# Reading side-chain swaps in a minibinder for a PEP-CTERM protein

The target is a PEP-CTERM putative exosortase interaction domain-containing protein from Burkholderiales. Its binding site combines strands and loops, with many nonpolar side chains and a few charged ones. The 65-residue binder meets it with two helices and the loop between them.

Target sequence: MNSIKTLMRATAVAALLASGAAAQAADLNLAPGSVSTLPGAAFSLDVTGSSFAGAIIGGGFGLSYNPALLRLDALVLDTTTWPDPARNAGLHDPATGSVSGVFFNSNAAVLPTGNFHVARLDFTALGAGSSNVQLMPSAGLVWANDLAEEVAVGYGLAHINAVPEPGTWGLMAAGLAAVALRRRPRRGA

Starting binder: EEAKEIVKARLKAIDKIFKEFGSNDNFTFDDDDDDSDDAEENNKILIKLWQENLKLLKLLRKLEA

This is the structural model for those sequences.
Amino acid sequence: MNSIKTLMRATAVAALLASGAAAQAADLNLAPGSVSTLPGAAFSLDVTGSSFAGAIIGGGFGLSYNPALLRLDALVLDTTTWPDPARNAGLHDPATGSVSGVFFNSNAAVLPTGNFHVARLDFTALGAGSSNVQLMPSAGLVWANDLAEEVAVGYGLAHINAVPEPGTWGLMAAGLAAVALRRRPRRGA
Amino acid sequence: EEAKEIVKARLKAIDKIFKEFGSNDNFTFDDDDDDSDDAEENNKILIKLWQENLKLLKLLRKLEA
């Protein structure tokens, strides 16, 4: 299930990125879009733009996550890609699992376009469970290109699934059952 | 011309405000100290400055073209 589907998806994503001039709307995404991990493990997601037409001079976003299942340990803006000091990593409310007011600009001679990196998010899975990290617009923040046009942006999510390895549990249970069955009438021979 | 110099000066002033009072490249769990009423009001001010910064950057590009 894994190699062929993974290769097909990777090929399709690469083709989509290479044809960024197609009528695809610009998106802000999390990469990877799906994380399988263990309870207690740390993991990272990158906030990335894709299919942006034209040069982007500034943007912003927010996000939400389930604070019962995830802890946001850090948000780090990519100040190499977005070097203008007019930036803010946002207002984090860990009780509700939200960040708002993340914003950034570029004053570089060559502005970000097409596909670019925005930020890194560092999370810890607090326990077993499935949840989403959802990107969203933030009030008062727009994405703008260098032609003074507001850019419409779609906002993606990532699926986070933290579970213990089922095979380890099943193998241990089977082993214990086998030992119990062998010990039943202990004949000593 | 002189318009470029005015725009550049205003951009430098905004950059200085962000560097001294508002710029925030990252946060970490241990550094989170923003649950005050002042943090929310300061964020509104920073958004307005960001919006002005965006307009000035666009204007500068037109003047340098």
């Amino acid at each position: 299930m894994n190699s062929i589907k993974t290769l097909m998806r990777a090929t399709a994503v690469a083709a989509l990125l290479a044809s960024g001039a197609a009528a695809q709307a610009a998106d802000l995404n999390l990469a990877p879009g799906s994380v399988s991990t263990l309870p207690g493990a740390a993991f990272s997601l990158d906030v990335t733009g894709s299919s942006f037409a034209g040069a982007i001079i500034g943007g912003g976003f927010g996000l939400s996550y389930n604070p019962a299942l995830l802890r946001l340990d850090a948000l780090v803006l990519d100040t190499t890609t977005w070097p203008d000091p007019a930036r803010n990593a946002g207002l984090h409310d860990p009780a509700t699992g939200s960040v708002s007011g993340v914003f950034f600009n570029s004053n570089a001679a060559v502005l970000p376009t097409g596909n670019f990196h925005v930020a890194r998010l560092d999370f810890t899975a607090l326990g077993a469970g499935s949840s989403n990290v959802q990107l969203m617009p933030s009030a008062g923040l727009v994405w703008a290109n260098d032609l003074a046009e507001e850019v419409a942006v779609g906002y993606g999510l990532a699926h986070i699934n933290a579970v213990p390895e089922p095979g380890t549990w099943g193998l241990m249970a089977a082993g214990l059952a086998a030992v119990a069955l062998r010990r039943r009438p202990r004949r000593g021979a | 011309e002189e318009a470029k110099e005015i725009v550049k000066a205003r951009l430098k002033a905004i950059d200085k405000i962000f560097k001294e009072f508002g710029s925030n490249d990252n946060f970490t769990f241990d550094d989170d100290d923003d649950d005050s009423d002042d943090a929310e009001e300061n964020n509104k001010i920073l958004i307005k400055l960001w919006q002005e910064n965006l307009k000035l950057l666009k204007l500068l590009r037109k003047l340098e073209a």

All structures and binding changes here are computed, and none is confirmed by measurement. Each mutant is built from and compared with the reference, the best design so far. Swaps are always in the binder, and target residues are marked as such.

## 1. D25E and E40L

Loop residue D25 forms a salt bridge with target R87, packs against target T79 and shares a backbone hydrogen bond with target L77. E40, in helix 2, grazes target L91. Is this mutant a weaker or stronger partner?

Prediction: Apparently neither. E25 keeps all three interactions, and L40 rests against target L91. The added nonpolar contact brings no evident gain, so the reference stays.

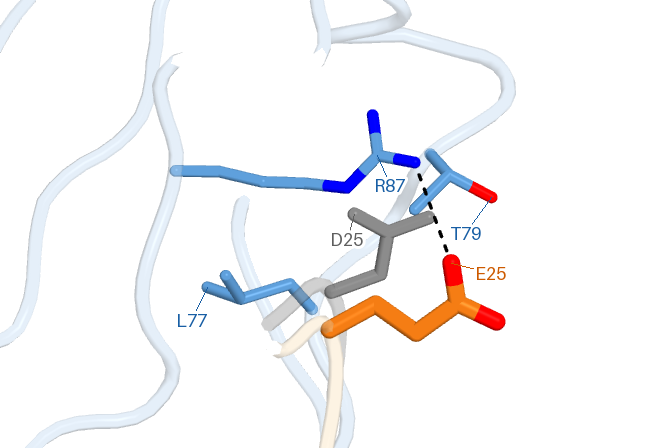
D25E beside target L77, T79 and R87, with the old side chain gray, the new one orange and the target's residues blue. These views use one predicted model apiece and draw its polar contacts as dashes; the text follows the consensus of the predictions, so the two can differ.

## 2. F27I

F27, in the loop, lies against target L72, L75, A89, H92 and V99. Would the binder bind better or worse after F27I?

Prediction: Neither; it should be similar. I27 trades packing on target L72 and L75 for target G90 and keeps its backbone hydrogen bond to L75, while binder N24 slips off target N88. This greasy patch seems not to require a ring. The reference keeps F27.

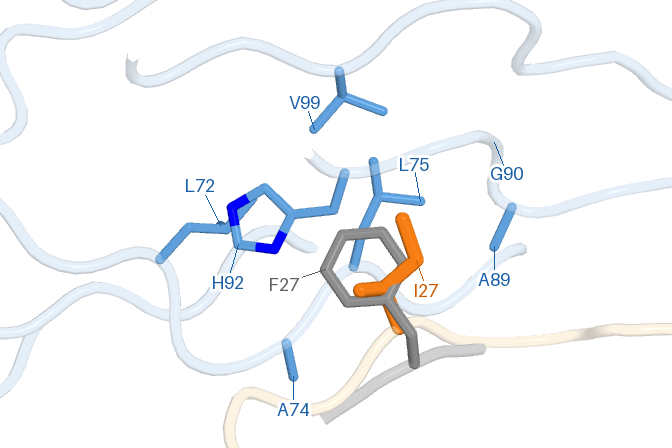
F27I among target L72, L75, A89, G90, H92 and V99.

## 3. F18V and F27R

F18, in helix 1, covers target P85, A86 and F103, while F27 fills its largely nonpolar patch. How is binding affected by these swaps?

Prediction: Negatively, and no reliable pose emerges. Valine may leave a gap, and arginine brings charge to an oily surface. Either could be responsible.

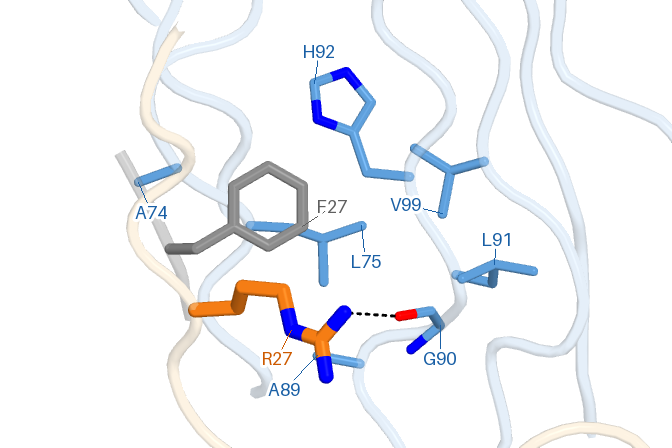
F27R near target L75, A89, H92 and V99.

## 4. F27S, F29I and I47K

Next to F27, F29 touches target R71 and D73. I47, in helix 2, contacts target F103, G140 and L141. Would these swaps be worth keeping?

Prediction: No, binding declines, and the binder's placement is uncertain. Serine and lysine plausibly weaken two hydrophobic contacts, but their effects cannot be separated from that of F29I.

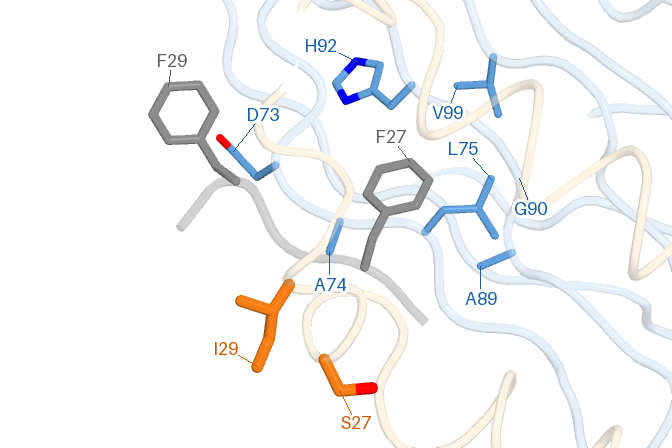
F27S and F29I, overlaid on the earlier pose, near target D73, L75 and H92.

## 5. S23E and T28Y

In the loop, S23 hydrogen-bonds to the backbone of target P85, and T28 brushes target D73 and A74. Do these swaps make a weaker or stronger partner?

Prediction: Stronger, it appears. E23 has no lasting contact, Y28 only skims target H92, and the backbone bonds to target L75 and D73 disappear. The contacts do not explain the gain. Both swaps enter the reference.

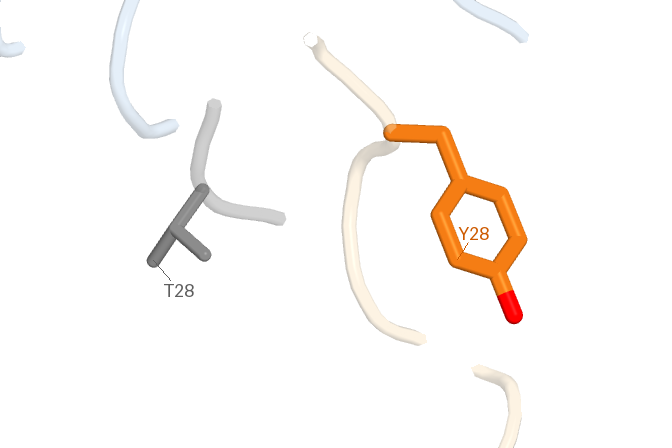
T28Y, with no target residue near enough to draw.

## 6. N53A

N53, in helix 2, now hydrogen-bonds to target D84 and sits against target A86. Would binding be better or worse after N53A?

Prediction: Worse, apparently, with no dependable pose. Alanine lacks the amide that donates a hydrogen bond to the aspartate, which probably accounts for the loss.

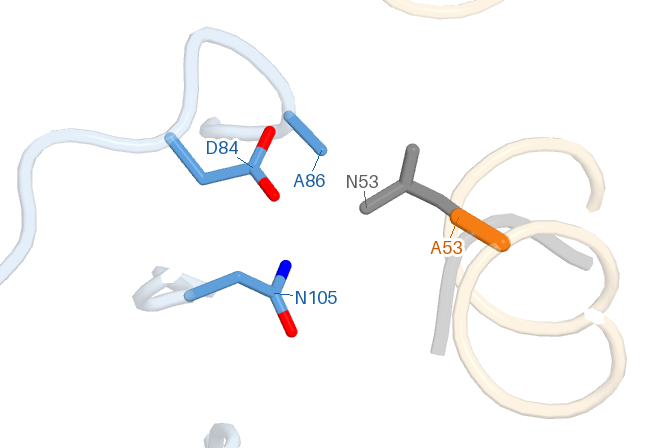
N53A beside target D84, A86 and N105.

## 7. W50Y, Q51Y and N53L

W50, in helix 2, nestles among target G59, A86, F103, N105, L141 and V142 and hydrogen-bonds to the target F104 backbone. Q51 bonds to the target G140 backbone, and N53 to target D84. How does binding respond?

Prediction: Very negatively, and the model finds no convincing pose. Tyrosine probably cannot reproduce tryptophan's broad fit, and leucine cannot bond to aspartate. No single swap can be blamed.

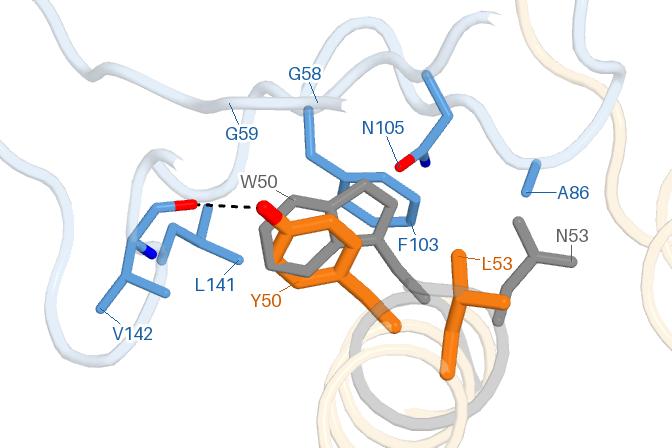
W50Y and N53L near target G59, A86, F103, N105 and L141.

## 8. I47W

I47 rests on target F103, G140 and L141. If I47W were adopted, would it be worth keeping?

Prediction: No, binding declines sharply, leaving no trustworthy pose. Both residues are hydrophobic, so shape is the likely problem: the bulky indole may not fit here.

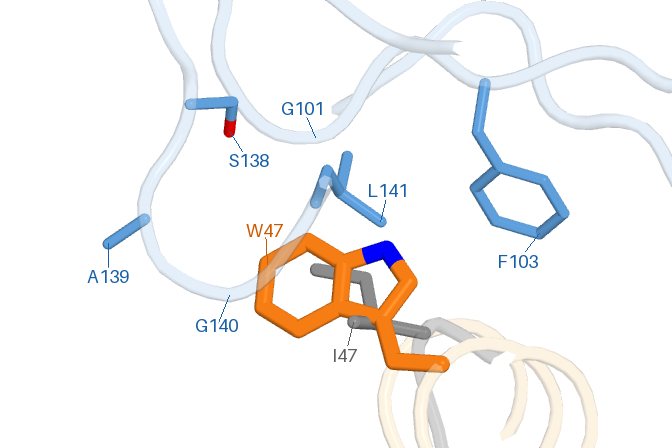
I47W beside target F103, G140 and L141.

## 9. F18V, F27L and R61Y

F18 covers target P85, A86 and F103, and F27 now spans target L72 through L75 and H92. R61, in helix 2, lies on target I57 and L111 and hydrogen-bonds to the target A108 backbone. Is this mutant a weaker or stronger partner?

Prediction: Much weaker, it appears, with its pose unresolved. The earlier tolerance of isoleucine at 27 casts suspicion on the smaller V18 or the loss of arginine's reach, though neither is tested alone.

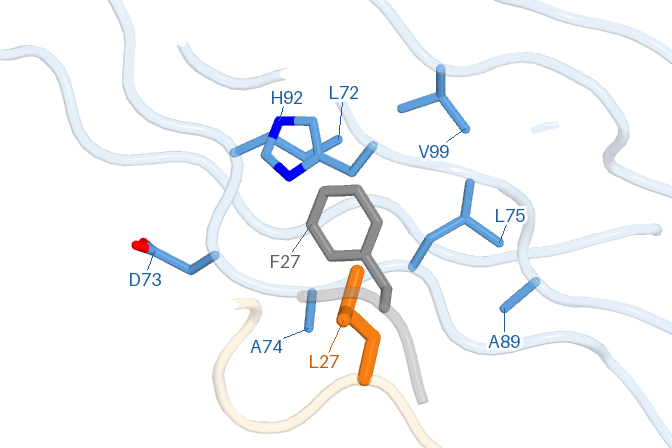
F27L, overlaid on the earlier pose, near target L72, A74, L75 and H92.

## 10. F27M, Y28N and F29Q

These three loop aromatics gather near target H92: F27 and F29 press against it, and Y28 just reaches it. Would the binder bind better or worse after these swaps?

Prediction: Worse, apparently, and no pose is well supported. Removing all three rings may cost too much packing surface, but the individual contributions are unknown.

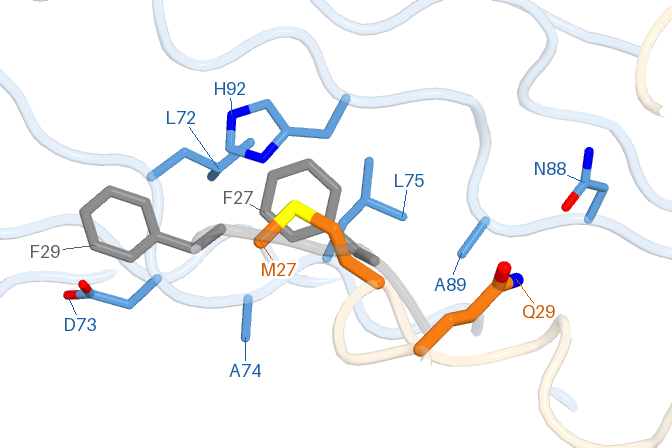
F27M and F29Q near target L72, D73, L75 and H92.

## 11. F29N and L46I

F29 touches target H92, and L46, in helix 2, leans on target F103. How is binding affected by this pair?

Prediction: Very negatively, without a credible pose. Isoleucine branches closer to the backbone than leucine, which may disturb the helix or its fit. F29N could also contribute.

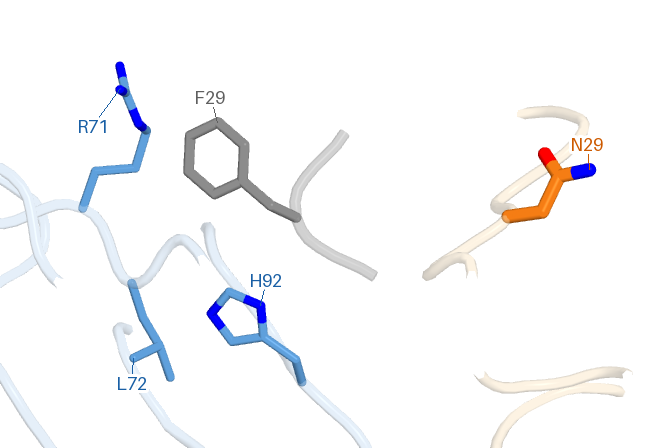
F29N, overlaid on the earlier pose, near target R71, L72 and H92.

## 12. N42R

N42, in helix 2, makes no persistent contact with the target. Would N42R be worth keeping?

Prediction: Yes, binding improves, and R42 joins the reference. It makes no persistent contact either, but the loop regains its backbone bonds to target L75 and D73, and Y28 settles on target A74. The effect is probably indirect: arginine favors helices more than asparagine and might also steady the binder's acidic loop.

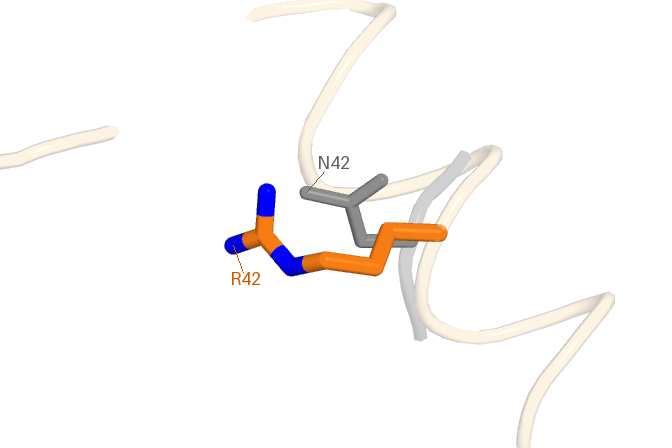
N42R, with no target residue within drawing range.

## 13. N24W

Loop residue N24 shares a backbone hydrogen bond with target A89. Is the N24W mutant a weaker or stronger partner?

Prediction: Weaker, it appears. That bond survives and binder E40 gains contact with target L91, but binder N53 loses its bond to target D84. The large ring adds no packing and may unsettle the loop.

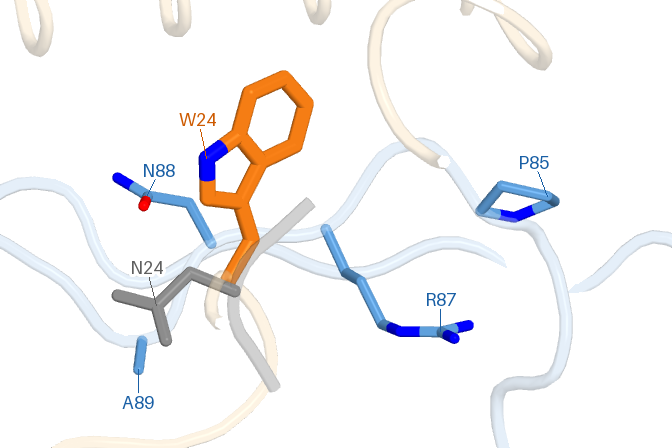
N24W near target P85, R87, N88 and A89.

## 14. N24P and L57I

N24 bonds to the target A89 backbone, while binder L57, in helix 2, contacts target I57, N105 and N107. Would binding be better or worse after these swaps?

Prediction: Worse, apparently. P24, which has no backbone NH, loses its contact, and the new isoleucine reaches only target I57. The bond from N53 to target D84 goes too, as does F27's contact with target A74. Either swap could be loosening the fit.

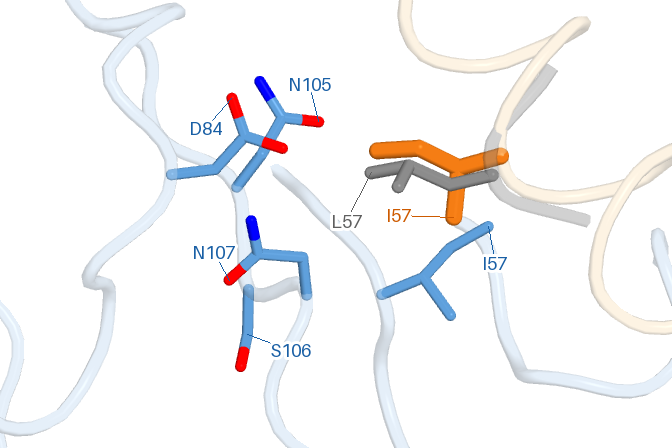
Binder L57I near target I57, N105 and N107.

## 15. D15R, G22T and L46V

D15, in helix 1, touches target P85 and sits near the like-charged target D84. G22, in the loop, grazes target R87, and L46 meets target F103. How is binding affected?

Prediction: Negatively. R15 forms a salt bridge with target D84, T22 contacts target A86, and V46 still meets target F103. However, the binder shifts, losing backbone bonds to target A89 and L77 and F18's contact with target P85. That disruption may outweigh the improved charge pairing.

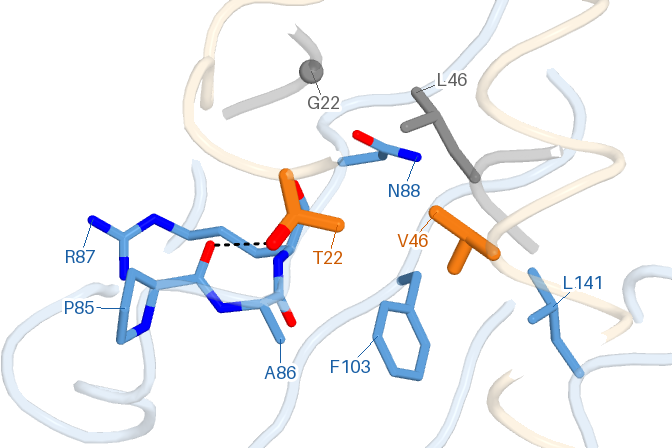
G22T and L46V near target A86, R87, F103 and L141.

## 16. G22L

G22 has only a glancing contact with target R87. If G22L were adopted, would it be worth keeping?

Prediction: No, binding declines. L22 packs against target R87, but the binder moves. F29 gains contacts, while N24 loses its bond to target A89, D25 leaves target T79 and F27 leaves target L72. The loop may need glycine's small size or backbone freedom.

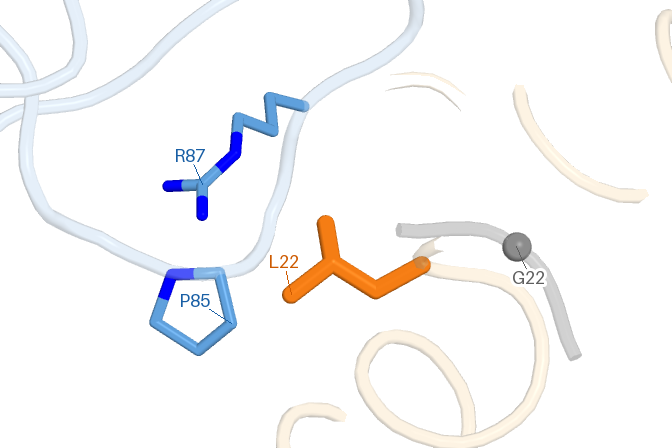
G22L beside target P85 and R87.

## 17. D25A, F29K and D30E

D25 lies against target T79 and R87, with a backbone bond to target L77. F29 touches and backbone-bonds to target D73, and D30 has no stable contact. Is this mutant a weaker or stronger partner?

Prediction: Much stronger, it appears, and all three swaps enter the reference. None of the new residues holds a steady contact. Instead, E23 and N26 form backbone bonds with target A89 and H92 respectively, and N26 packs on target L91, while earlier bonds, including F27's to target L75, are lost. The loop seems to find a better seat, though no one swap can be credited.

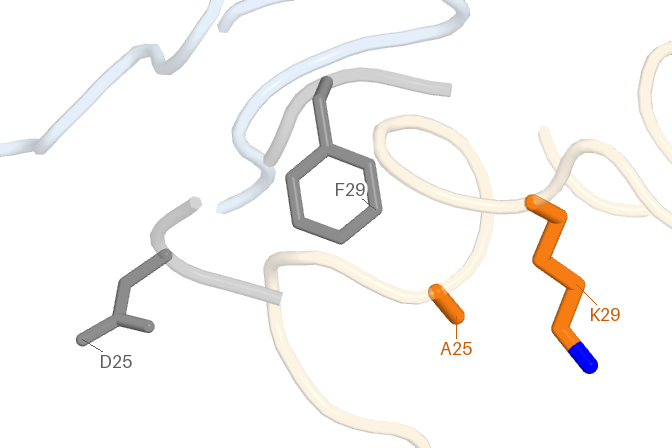
D25A and F29K, with no target residue close enough to show.

## 18. G22T

G22 now has no steady target contact. Would the binder bind better or worse after G22T?

Prediction: Much worse, apparently. T22 gains no contact, and neighboring E23 loses its packing and salt bridge with target R87 and its backbone bond to target A89. As with leucine, a side chain here probably distorts the loop.

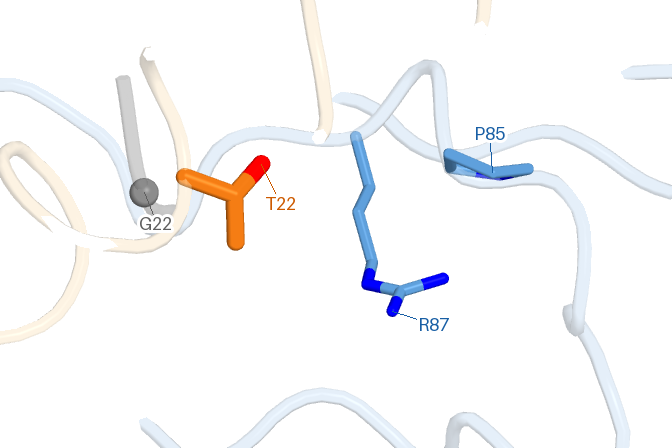
G22T near target P85 and R87.

## What this target wants from a binder

The best design is mutant 17, which carries S23E, D25A, T28Y, F29K, D30E and N42R. It is predicted to bind far better than the start, with a confidently modelled interface.

Final binder: EEAKEIVKARLKAIDKIFKEFGENANFYKEDDDDDSDDAEERNKILIKLWQENLKLLKLLRKLEA

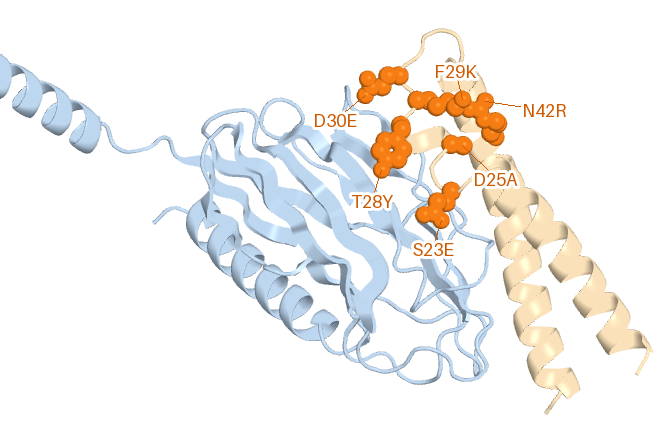
The final complex, with the target pale blue, the binder pale orange and side chains that differ from the start as orange spheres.

The predictions favor a closely fitted hydrophobic center around target F103, supplied by binder F18, L46, I47 and W50. Binder L54, L57 and R61 extend it over target I57. Position 47 prefers isoleucine to tryptophan, and position 53 appears to need a hydrogen-bond donor for target D84. The evidence for keeping F18, L46, W50, Q51, L57 and R61 comes from their contacts and from combined swaps, so it is less direct.

In the loop, the predictions favor glycine at 22, an acidic E23 facing target R87, and backbone pairing with target A89 and H92. Position 27 suits a hydrophobic side chain, with phenylalanine and isoleucine performing alike. Arginine at 42 seems to help from outside the interface.

The models argue against side chains at 22, tryptophan at 24 or 47, and alanine at 53. They also caution against chasing one new contact or salt bridge at the expense of how the whole loop sits.